The target was 6-carboxy-5,6,7,8-tetrahydropterin synthase from Lactobacillaceae.

Target sequence: MSNKVLTYRLRTFINATHAVRWQGVQGVAHPHTWELILDIQPMTYPQPMKFEDIETVINDSIAVFSGEFLNTVAPFDDINPTLENFAEVLFDILTTALLKISCQLLDLSVGESPTRFINIALAQD

Starting nanobody, numbered sequentially along its chain: QLQLVESGGGLVQAGGSMRLSCAASRNDDIYSMGWHRQAPGKQRELVAKIGRVRTKYADSVKGRFTISRDNTKNTVYLQMNSLKVEDTAVYYCAALVLPDLRTYWGQGTQVTVSS

Modelled complex:
């Protein structure tokens, strides 16, 4: 293990309400403070990046959900806004946005509460 | 600057079939693609959508229309069978694109079903 890899770890939050659908029928709406934890690898190493620049991209990408009822915001007007599906969509959004500033999203954790997180990481091989 | 180009529209008799195609100008991060239609004097409505997880149809077209996507994900097709006069509309291709969750629209193609 002769080489070191620089990653940035950033945490942010989304305040949003969701209602899980049961066989297409909307259930009870629940507000959450969704916690996001991102591990990000810059492709510009050894050129340093400012946290502010990365944070701006992250926060702009997720702003569409902030203060919203997820069920009314694409794609959750169609797909079920479960923790798992929200995490999958967030991973795709954040990966796409971060690539535009030459950053790779390696790992995303999304929590609906302090004790319930789901993690999505890039698969090896 | 994603561009969507529809093709395959035209005139068809009731009970007939028609296939629409929509080609995306590049393979951006397209989350879903689909078809909407707008009849004269009516609001634009979803016809069919195909995404990463699910396919969805309007109730009025279930069993008659089939949406499919090329494995390269640049082109979506709408096979329309058992066409009715009520299906007459301008058909628009739409794509939901990451990361901004913005919908891009094609120019539309006229489908006219005569009795």
């Amino acid at each position: 293990m002769s080489n070191k890899v620089l990653t940035y770890r950033l945490r942010t939050f989304i305040n949003a309400t969701h209602a899980v659908r049961w066989q297409g029928v909307q259930g009870v709406a629940h507000p959450h403070t969704w916690e996001l934890i991102l591990d990000i690898q810059p492709m510009t190493y050894p050129q340093p990046m400012k946290f502010e620049d990365i944070e701006t991209v992250i926060n702009d990408s997720i702003a569409v959900f902030s203060g919203e009822f997820l069920n009314t915001v694409a794609p959750f007007d169609d797909i079920n806004p479960t923790l798992e599906n929200f995490a999958e969509v967030l991973f795709d959004i954040l990966t796409t946005a971060l690539l535009k500033i030459s950053c790779q999203l390696l790992d995303l954790s999304v929590g609906e509460s302090p004790t319930r997180f789901i993690n999505i990481a890039l698969a090896q091989d | 600057q994603l561009q969507l180009v529809e093709s395959g529209g035209g005139l068809v008799q009731a009970g007939g079939s028609m296939r629409l195609s929509c080609a995306a100008s590049r393979n951006d991060d397209i989350y879903s693609m689909g078809w909407h239609r707008q009849a004269p004097g009516k609001q634009r409505e979803l016809v069919a959508k195909i995404g990463r997880v699910r396919t969805k149809y309007a109730d009025s077209v279930k069993g008659r229309f089939t949406i499919s996507r090329d494995n390269t994900k640049n082109t979506v097709y709408l096979q329309m069978n058992s066409l009715k006069v009520e299906d007459t509309a301008v058909y628009y291709c739409a794509a939901l694109v990451l990361p901004d969750l913005r919908t891009y629209w094609g120019q539309g193609t006229q489908v006219t079903v005569s009795s």

All structures and outcomes described here are computed predictions, plausible but never verified by measurement.

The first variant carried Arg54→His/Pro99→Asn and, according to the prediction, bound worse than the starting design, which remained the baseline. In the binder's CDR2, Arg54 had formed a salt bridge with target Asp78, while Pro99 in CDR3 had rested against target Ile93, Thr96 and Ala97. No reliable pose emerged, but a mostly neutral histidine would weaken the charge pairing, and asparagine would make a nonpolar contact polar.

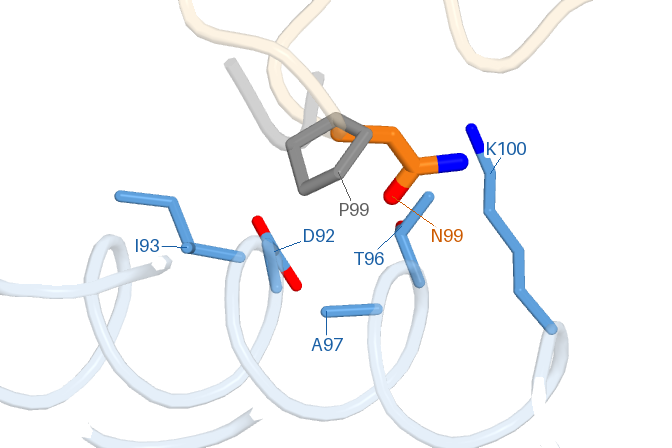
Pro99→Asn is laid onto the earlier pose, with the old side chain gray, the new one orange and target residues, including Ile93, Thr96 and Ala97, blue. In every panel, a dashed line is a polar contact in that particular model; the discussion ignores those that don't recur across predictions.

Under Tyr31→Trp/Val53→Glu, the predicted interaction was strongly favoured, and this variant became the baseline. In CDR1, Tyr31 had touched target Pro75 and Val89; the larger tryptophan lay against Pro75 and Ile79 and hydrogen-bonded to Asp78. Binder Val53 had lacked a steady partner, whereas Glu53 met target Asp78 and Ile79, bonding to the aspartate through its backbone.

The pose also shifted. Binder Arg52 traded its salt bridge with target Asp92 for a backbone hydrogen bond to Asp78, and binder Lys49 paired with target Asp77. Binder Asp29 and Leu96 drew away from target Thr96 and Ala74, respectively, and binder Arg54 approached the like charge of target Arg21. A closer fit around the target's Asp78 probably outweighed these costs, though neither mutation could be credited alone.

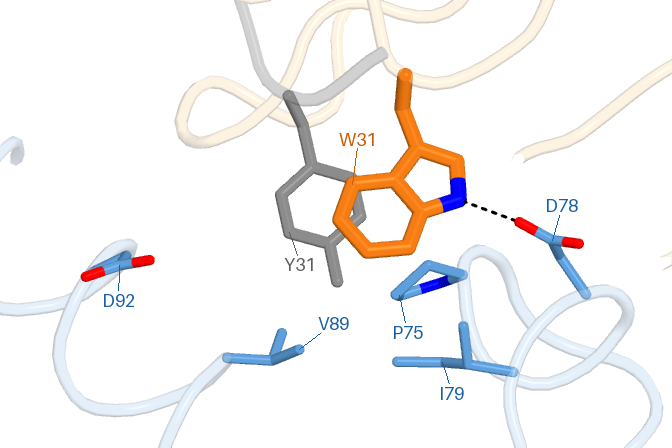
Tyr31→Trp is shown with target Pro75, Asp78, Ile79 and Val89.

For Arg52→Lys/Leu98→Arg/Leu101→Glu, predicted affinity fell far below the baseline. Binder Leu98 had covered target Pro75, and binder Leu101 had met target Val64 and Ile93. The variant could not be placed with confidence. Burying charges against these nonpolar residues would mean stripping away their water, a plausible penalty, although the exchange at binder position 52 may also have mattered.

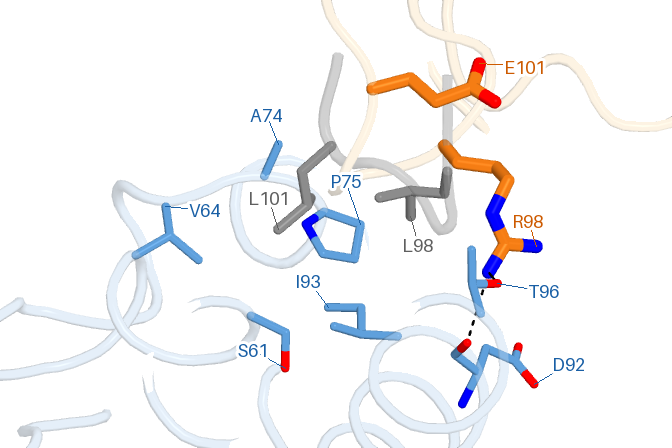
Leu101→Glu and Leu98→Arg appear near target Val64, Pro75 and Ile93.

The model's verdict on Lys49→Tyr/Arg52→Tyr was severely impaired binding. Binder Lys49 had supplied the salt bridge to target Asp77, which a neutral tyrosine could not reproduce. Binder Arg52 had bonded to target Asp78 through its backbone, something tyrosine could do in principle, but bulky rings may have disturbed CDR2. There was no dependable structure to check this against.

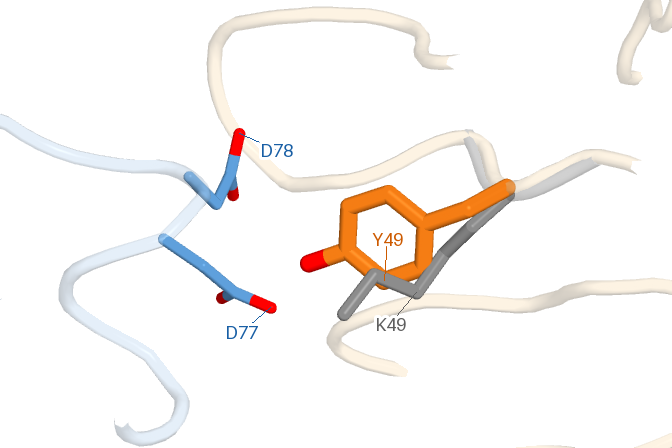
Lys49→Tyr is overlaid on the earlier pose beside target Asp77 and Asp78.

Trp31→Val/Leu98→Phe was predicted to bind far worse than the baseline. The small valine only grazed target Pro75 and Asp78, losing tryptophan's hydrogen bond and its contact with Ile79. Phenylalanine reached beyond target Pro75 to Val89, Asp92 and Ile93, and binder Glu53 gained a hydrogen bond to the backbone of target Asn80, but binder Leu101 left target Val64 and Ile93. The added contacts apparently could not repay the losses.

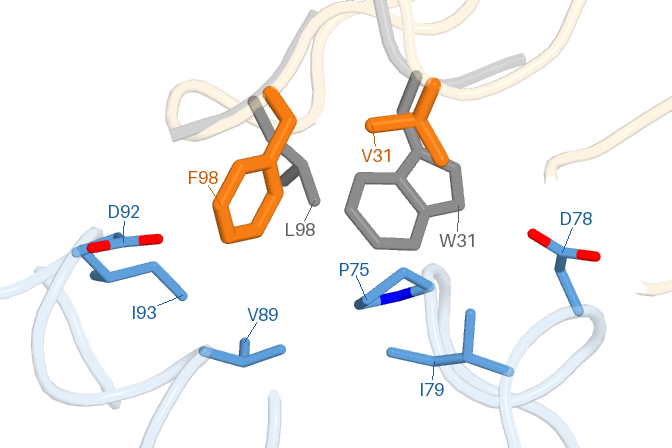
Leu98→Phe and Trp31→Val are drawn with target Pro75, Asp78, Ile79, Val89 and Ile93.

With Glu53→Arg/Arg54→Lys/Pro99→Leu, the modelled interaction was strongly disfavoured. Binder residues 53 and 54 had both held target Asp78 through their backbones, and binder Pro99 had sat against the target helix at Asp92, Ile93 and Thr96. The new arrangement was uncertain. Another positive charge in an already basic CDR2, or a longer side chain against the helix, could have upset the fit.

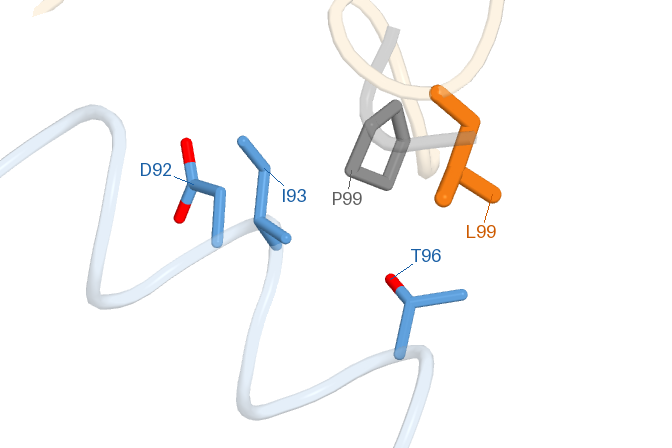
Pro99→Leu is shown beside target Asp92, Ile93 and Thr96.

The affinity computed for Pro99→Ala/Leu101→Phe declined from the baseline. Alanine gave up proline's contacts with target Asp92 and Ile93 and only brushed Thr96. Phenylalanine kept leucine's partners, target Val64 and Ile93, and added Phe65. Either the thinner contact at binder position 99 or the bulk at 101 might have been responsible.

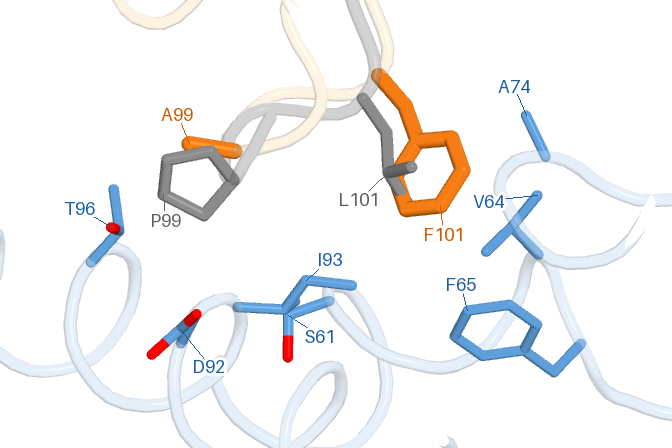
Leu101→Phe and Pro99→Ala appear with target Val64, Phe65, Ile93 and Thr96.

For Gly51→Ala/Leu98→Ile, the model reported greatly impaired binding and no settled pose. Binder Gly51 had lain just within reach of target Asp78, and binder Leu98 against target Pro75. Both mutations were chemically modest, but glycine allows backbone angles that alanine resists, and isoleucine branches closer to the backbone than leucine. Either could have reshaped a binding loop.

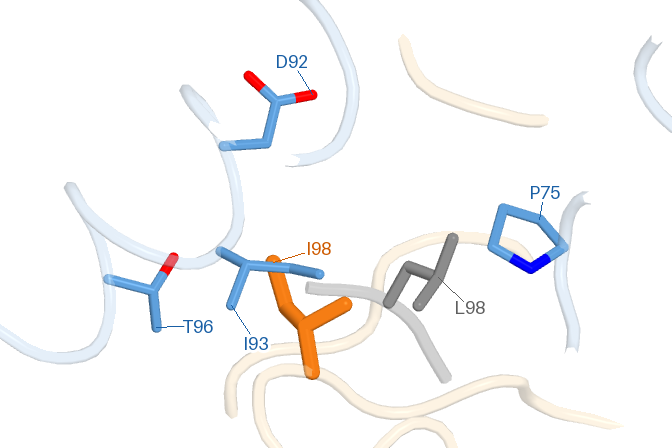
Leu98→Ile is drawn with target Pro75, Asp92, Ile93 and Thr96.

Gly51→Thr/Glu53→Ser, according to the prediction, bound far worse than the baseline. Both sites lay in the stretch of CDR2 facing target Asp78, and their new contacts could not be established. Threonine may have crowded the place glycine had occupied, while serine offered less surface than glutamate to lay against target Asp78 and Ile79.

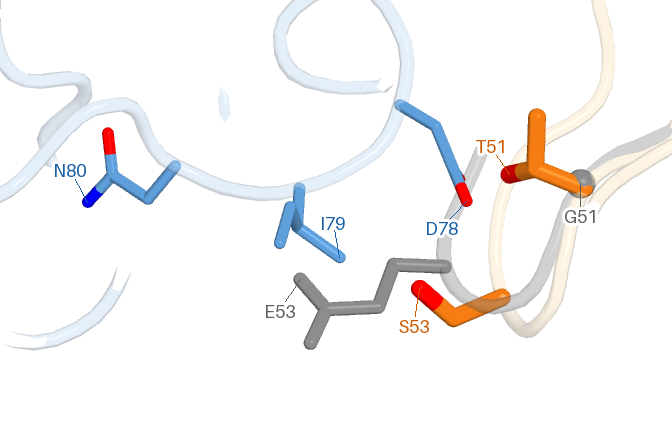
Glu53→Ser and Gly51→Thr are laid onto the earlier pose near target Asp78, Ile79 and Asn80.

Under Lys49→Arg/Arg52→Asn/Pro99→Gln, binding was expected to be strongly disfavoured. The original residues had engaged target Asp77, Asp78 and the helix around Ile93, respectively, so both the loop and helix contacts were altered at once. Arginine preserved lysine's charge with a different shape, asparagine removed a charge, and glutamine gave up proline's rigidity. Without a trustworthy pose, the cause remained open.

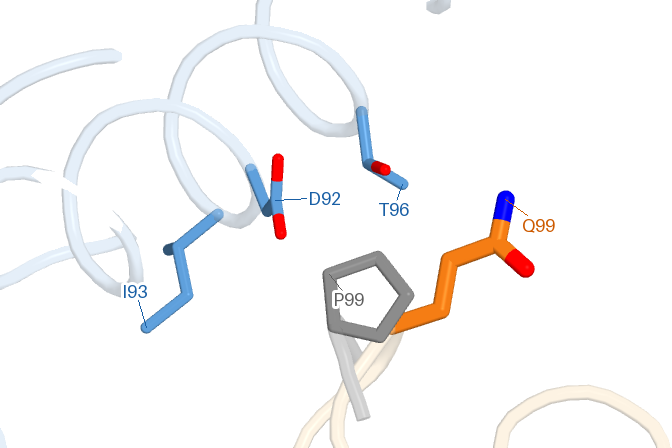
Pro99→Gln is superimposed on the earlier pose with target Asp92, Ile93 and Thr96.

Leu96→Tyr/Leu101→Thr improved on the baseline in predicted affinity, and both mutations were carried forward. In CDR3, Leu96 had scarcely reached target Ala74, whereas tyrosine rested on it and hydrogen-bonded to its backbone. The smaller threonine kept target Ile93 but lost Val64, and binder Leu98 gained contact with target Val89 and Ile93. The new hydrogen bond was an attractive explanation, although a resettling of CDR3 may have contributed.

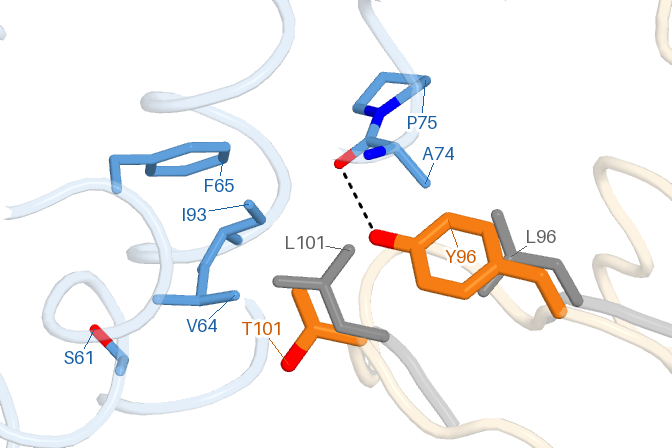
Leu101→Thr and Leu96→Tyr are shown with target Val64, Ala74, Pro75 and Ile93.

The model's result for Glu53→Lys/Arg54→Thr was impaired binding. Lysine retained glutamate's contacts with target Asp78 and Ile79. Threonine kept the backbone hydrogen bond to target Asp78, added a side-chain bond to it and removed the like-charge encounter with target Arg21. However, it lost arginine's packing against that residue and its hydrogen bond to the backbone of target Asp77. Those losses, or the charge reversal at binder position 53, may have outweighed the relief.

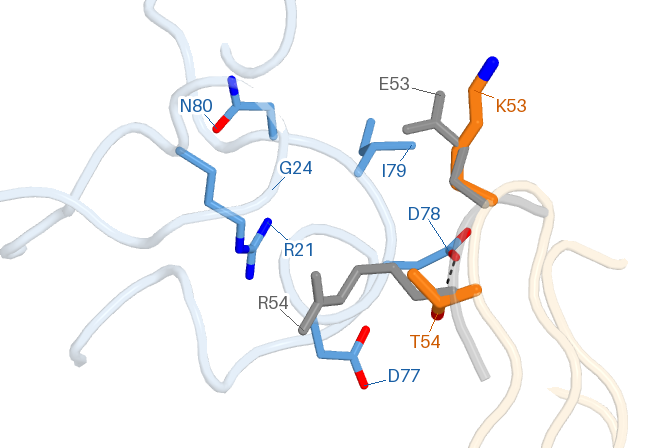
Arg54→Thr and Glu53→Lys appear beside target Arg21, Asp77, Asp78 and Ile79.

Leu98→Phe/Asp100→Asn/Thr101→Asp was predicted to bind about as well as the baseline, which was retained. Phenylalanine kept target Pro75, Val89 and Ile93 and added Asp92, while binder residue 100 stayed at the fringe of target Thr96. Binder Asp101 lost target Ile93 and only skimmed Val64, and binder Tyr96 lost its hydrogen bond. Gains and losses may have cancelled. The tolerance of Phe98 here also suggested that Trp31→Val had been the more damaging half of their earlier pairing.

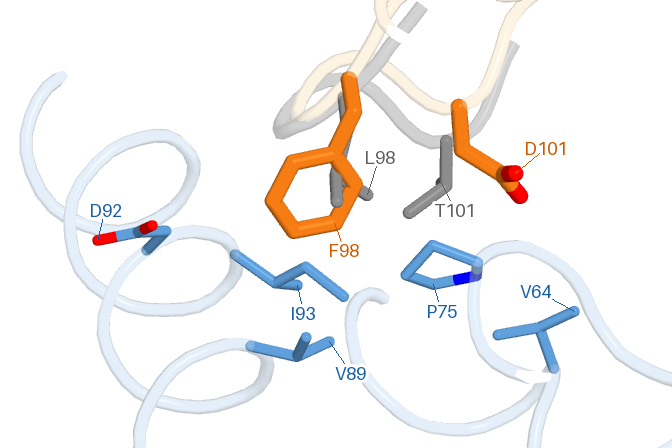
Leu98→Phe and Thr101→Asp are drawn with target Val64, Pro75, Val89, Asp92 and Ile93.

With Trp31→Asn/Glu53→Val/Tyr96→Phe, the computed interaction was strongly disfavoured, and no convincing pose was found. All three original residues had gripped the target segment from Ala74 to Ile79. Asparagine lacked tryptophan's broad ring, valine had made no steady contact in the starting design, and phenylalanine lacked tyrosine's hydroxyl. Any of these could have loosened that grip.

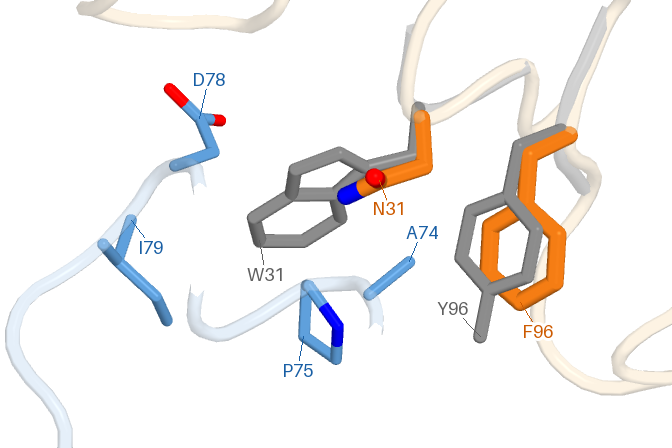
Trp31→Asn and Tyr96→Phe are overlaid on the earlier pose with target Ala74, Pro75, Asp78 and Ile79.

For Asp28→Tyr/Pro99→Ala/Thr103→Tyr, predicted affinity rose, and the variant became the baseline. Binder position 28 in CDR1 had no steady target contact before or after. In CDR3, Tyr103 reached target Ala74, which threonine had not, and binder Thr101 gained target Val64. Alanine kept target Thr96 but gave up Asp92 and Ile93. Since Pro99→Ala had also appeared in a variant predicted to be weaker, Tyr103 was a plausible source of the gain, though it was not tested alone.

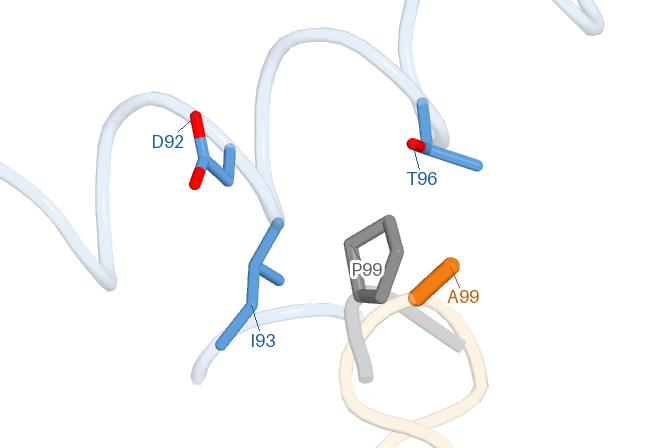
Pro99→Ala is shown beside target Asp92, Ile93 and Thr96.

For Tyr96→Phe/Leu98→Asp, the model returned greatly impaired binding and left the pose unresolved. Removing the hydroxyl of binder Tyr96 would forfeit its hydrogen bond to the backbone of target Ala74. Aspartate would put a charge where leucine had covered target Pro75 and Ile93. As with the earlier arginine, a charged residue at binder position 98 probably suited this nonpolar surface poorly.

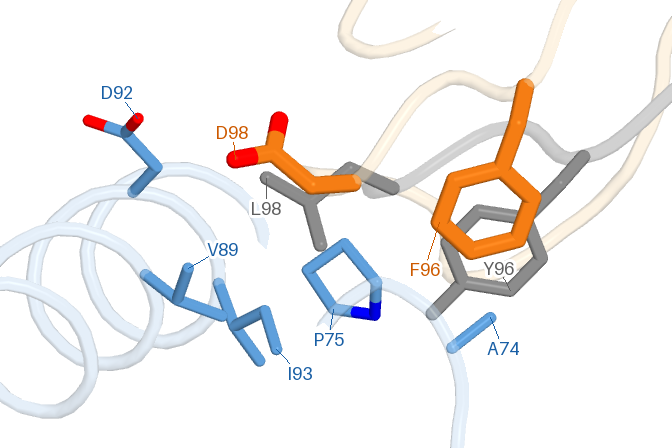
Leu98→Asp and Tyr96→Phe appear with target Ala74, Pro75, Val89 and Ile93.

Trp31→Arg/Tyr103→Phe bound far worse than the baseline in the prediction, with no reliable geometry. Arginine might have paired with target Asp78, but its flexible, charged chain was probably a poor substitute for a flat ring against Pro75 and Ile79. Phenylalanine preserved the ring of binder Tyr103, which had touched target Ala74, so it seemed the milder change, although its effect was not isolated.

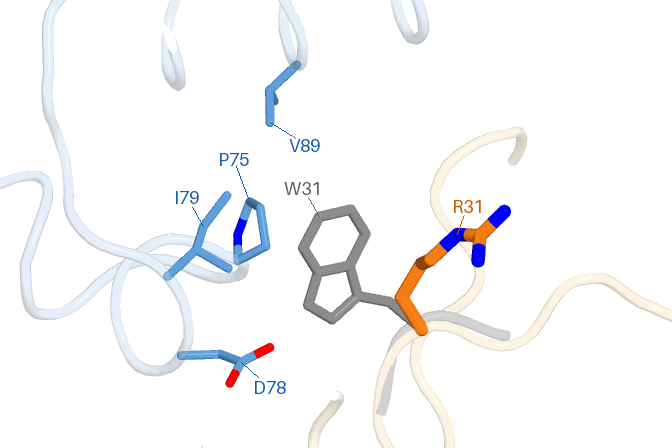
Trp31→Arg is laid onto the earlier pose near target Pro75, Asp78, Ile79 and Val89.

Under Gly51→Asp/Thr101→Val/Tyr103→Trp, the predicted interaction was strongly disfavoured, and the binder could not be confidently positioned. Aspartate would bring bulk and a like charge close to target Asp78. Valine roughly matched threonine's size against target Val64 and Ile93, while tryptophan enlarged the ring beside target Ala74. The loss of glycine was a reasonable suspect, since every variant that replaced it fared badly, albeit always with other mutations.

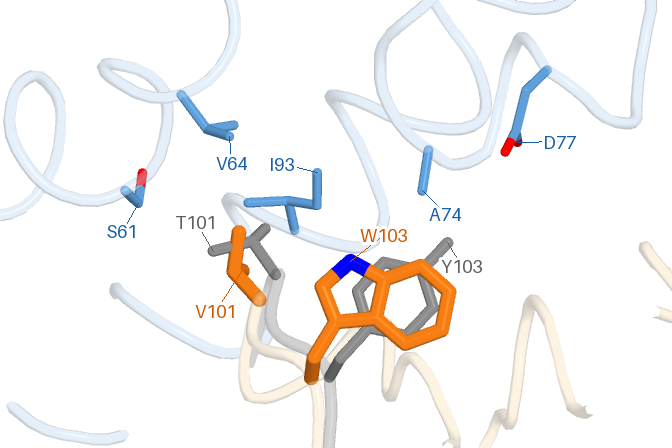
Thr101→Val and Tyr103→Trp are superimposed on the earlier pose with target Val64, Ala74 and Ile93.

The best design overall combined Asp28→Tyr/Tyr31→Trp/Val53→Glu/Leu96→Tyr/Pro99→Ala/Leu101→Thr/Thr103→Tyr. It was predicted to bind far better than the starting nanobody, with a confidently modelled interface.

Final sequence: QLQLVESGGGLVQAGGSMRLSCAASRNYDIWSMGWHRQAPGKQRELVAKIGRERTKYADSVKGRFTISRDNTKNTVYLQMNSLKVEDTAVYYCAAYVLADTRYYWGQGTQVTVSS

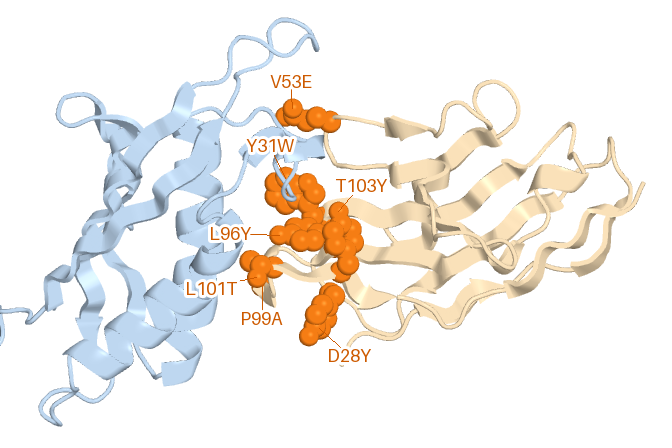
The whole final complex is shown with the target pale blue, the binder pale orange and the side chains that differ from the start as orange spheres.

The predictions favoured a binder that gripped the target segment from Ala74 to Ile79 with both rings and hydrogen bonds. Tryptophan at binder position 31 covered target Pro75 and Ile79 while bonding to Asp78. Tyrosines at binder positions 96 and 103 met target Ala74, the former also bonding to its backbone. In CDR2, the preferred arrangement paired Lys49 with target Asp77, kept glycine at binder position 51, and presented the backbones of binder Arg52, Glu53 and Arg54 to target Asp78. Against the neighbouring helices, the predictions favoured a hydrophobic side chain such as leucine at binder position 98 and accommodated small, uncharged residues at 99 and 101.

The changes to avoid in the binder, judged always from mutations made in combination, were replacing Trp31, Lys49 or Gly51, altering the run from Arg52 to Arg54, removing the Tyr96 hydroxyl, and placing a charge at position 98. Extra contact along the target helices did not improve predicted binding when it came with a looser hold on the segment from Ala74 to Ile79.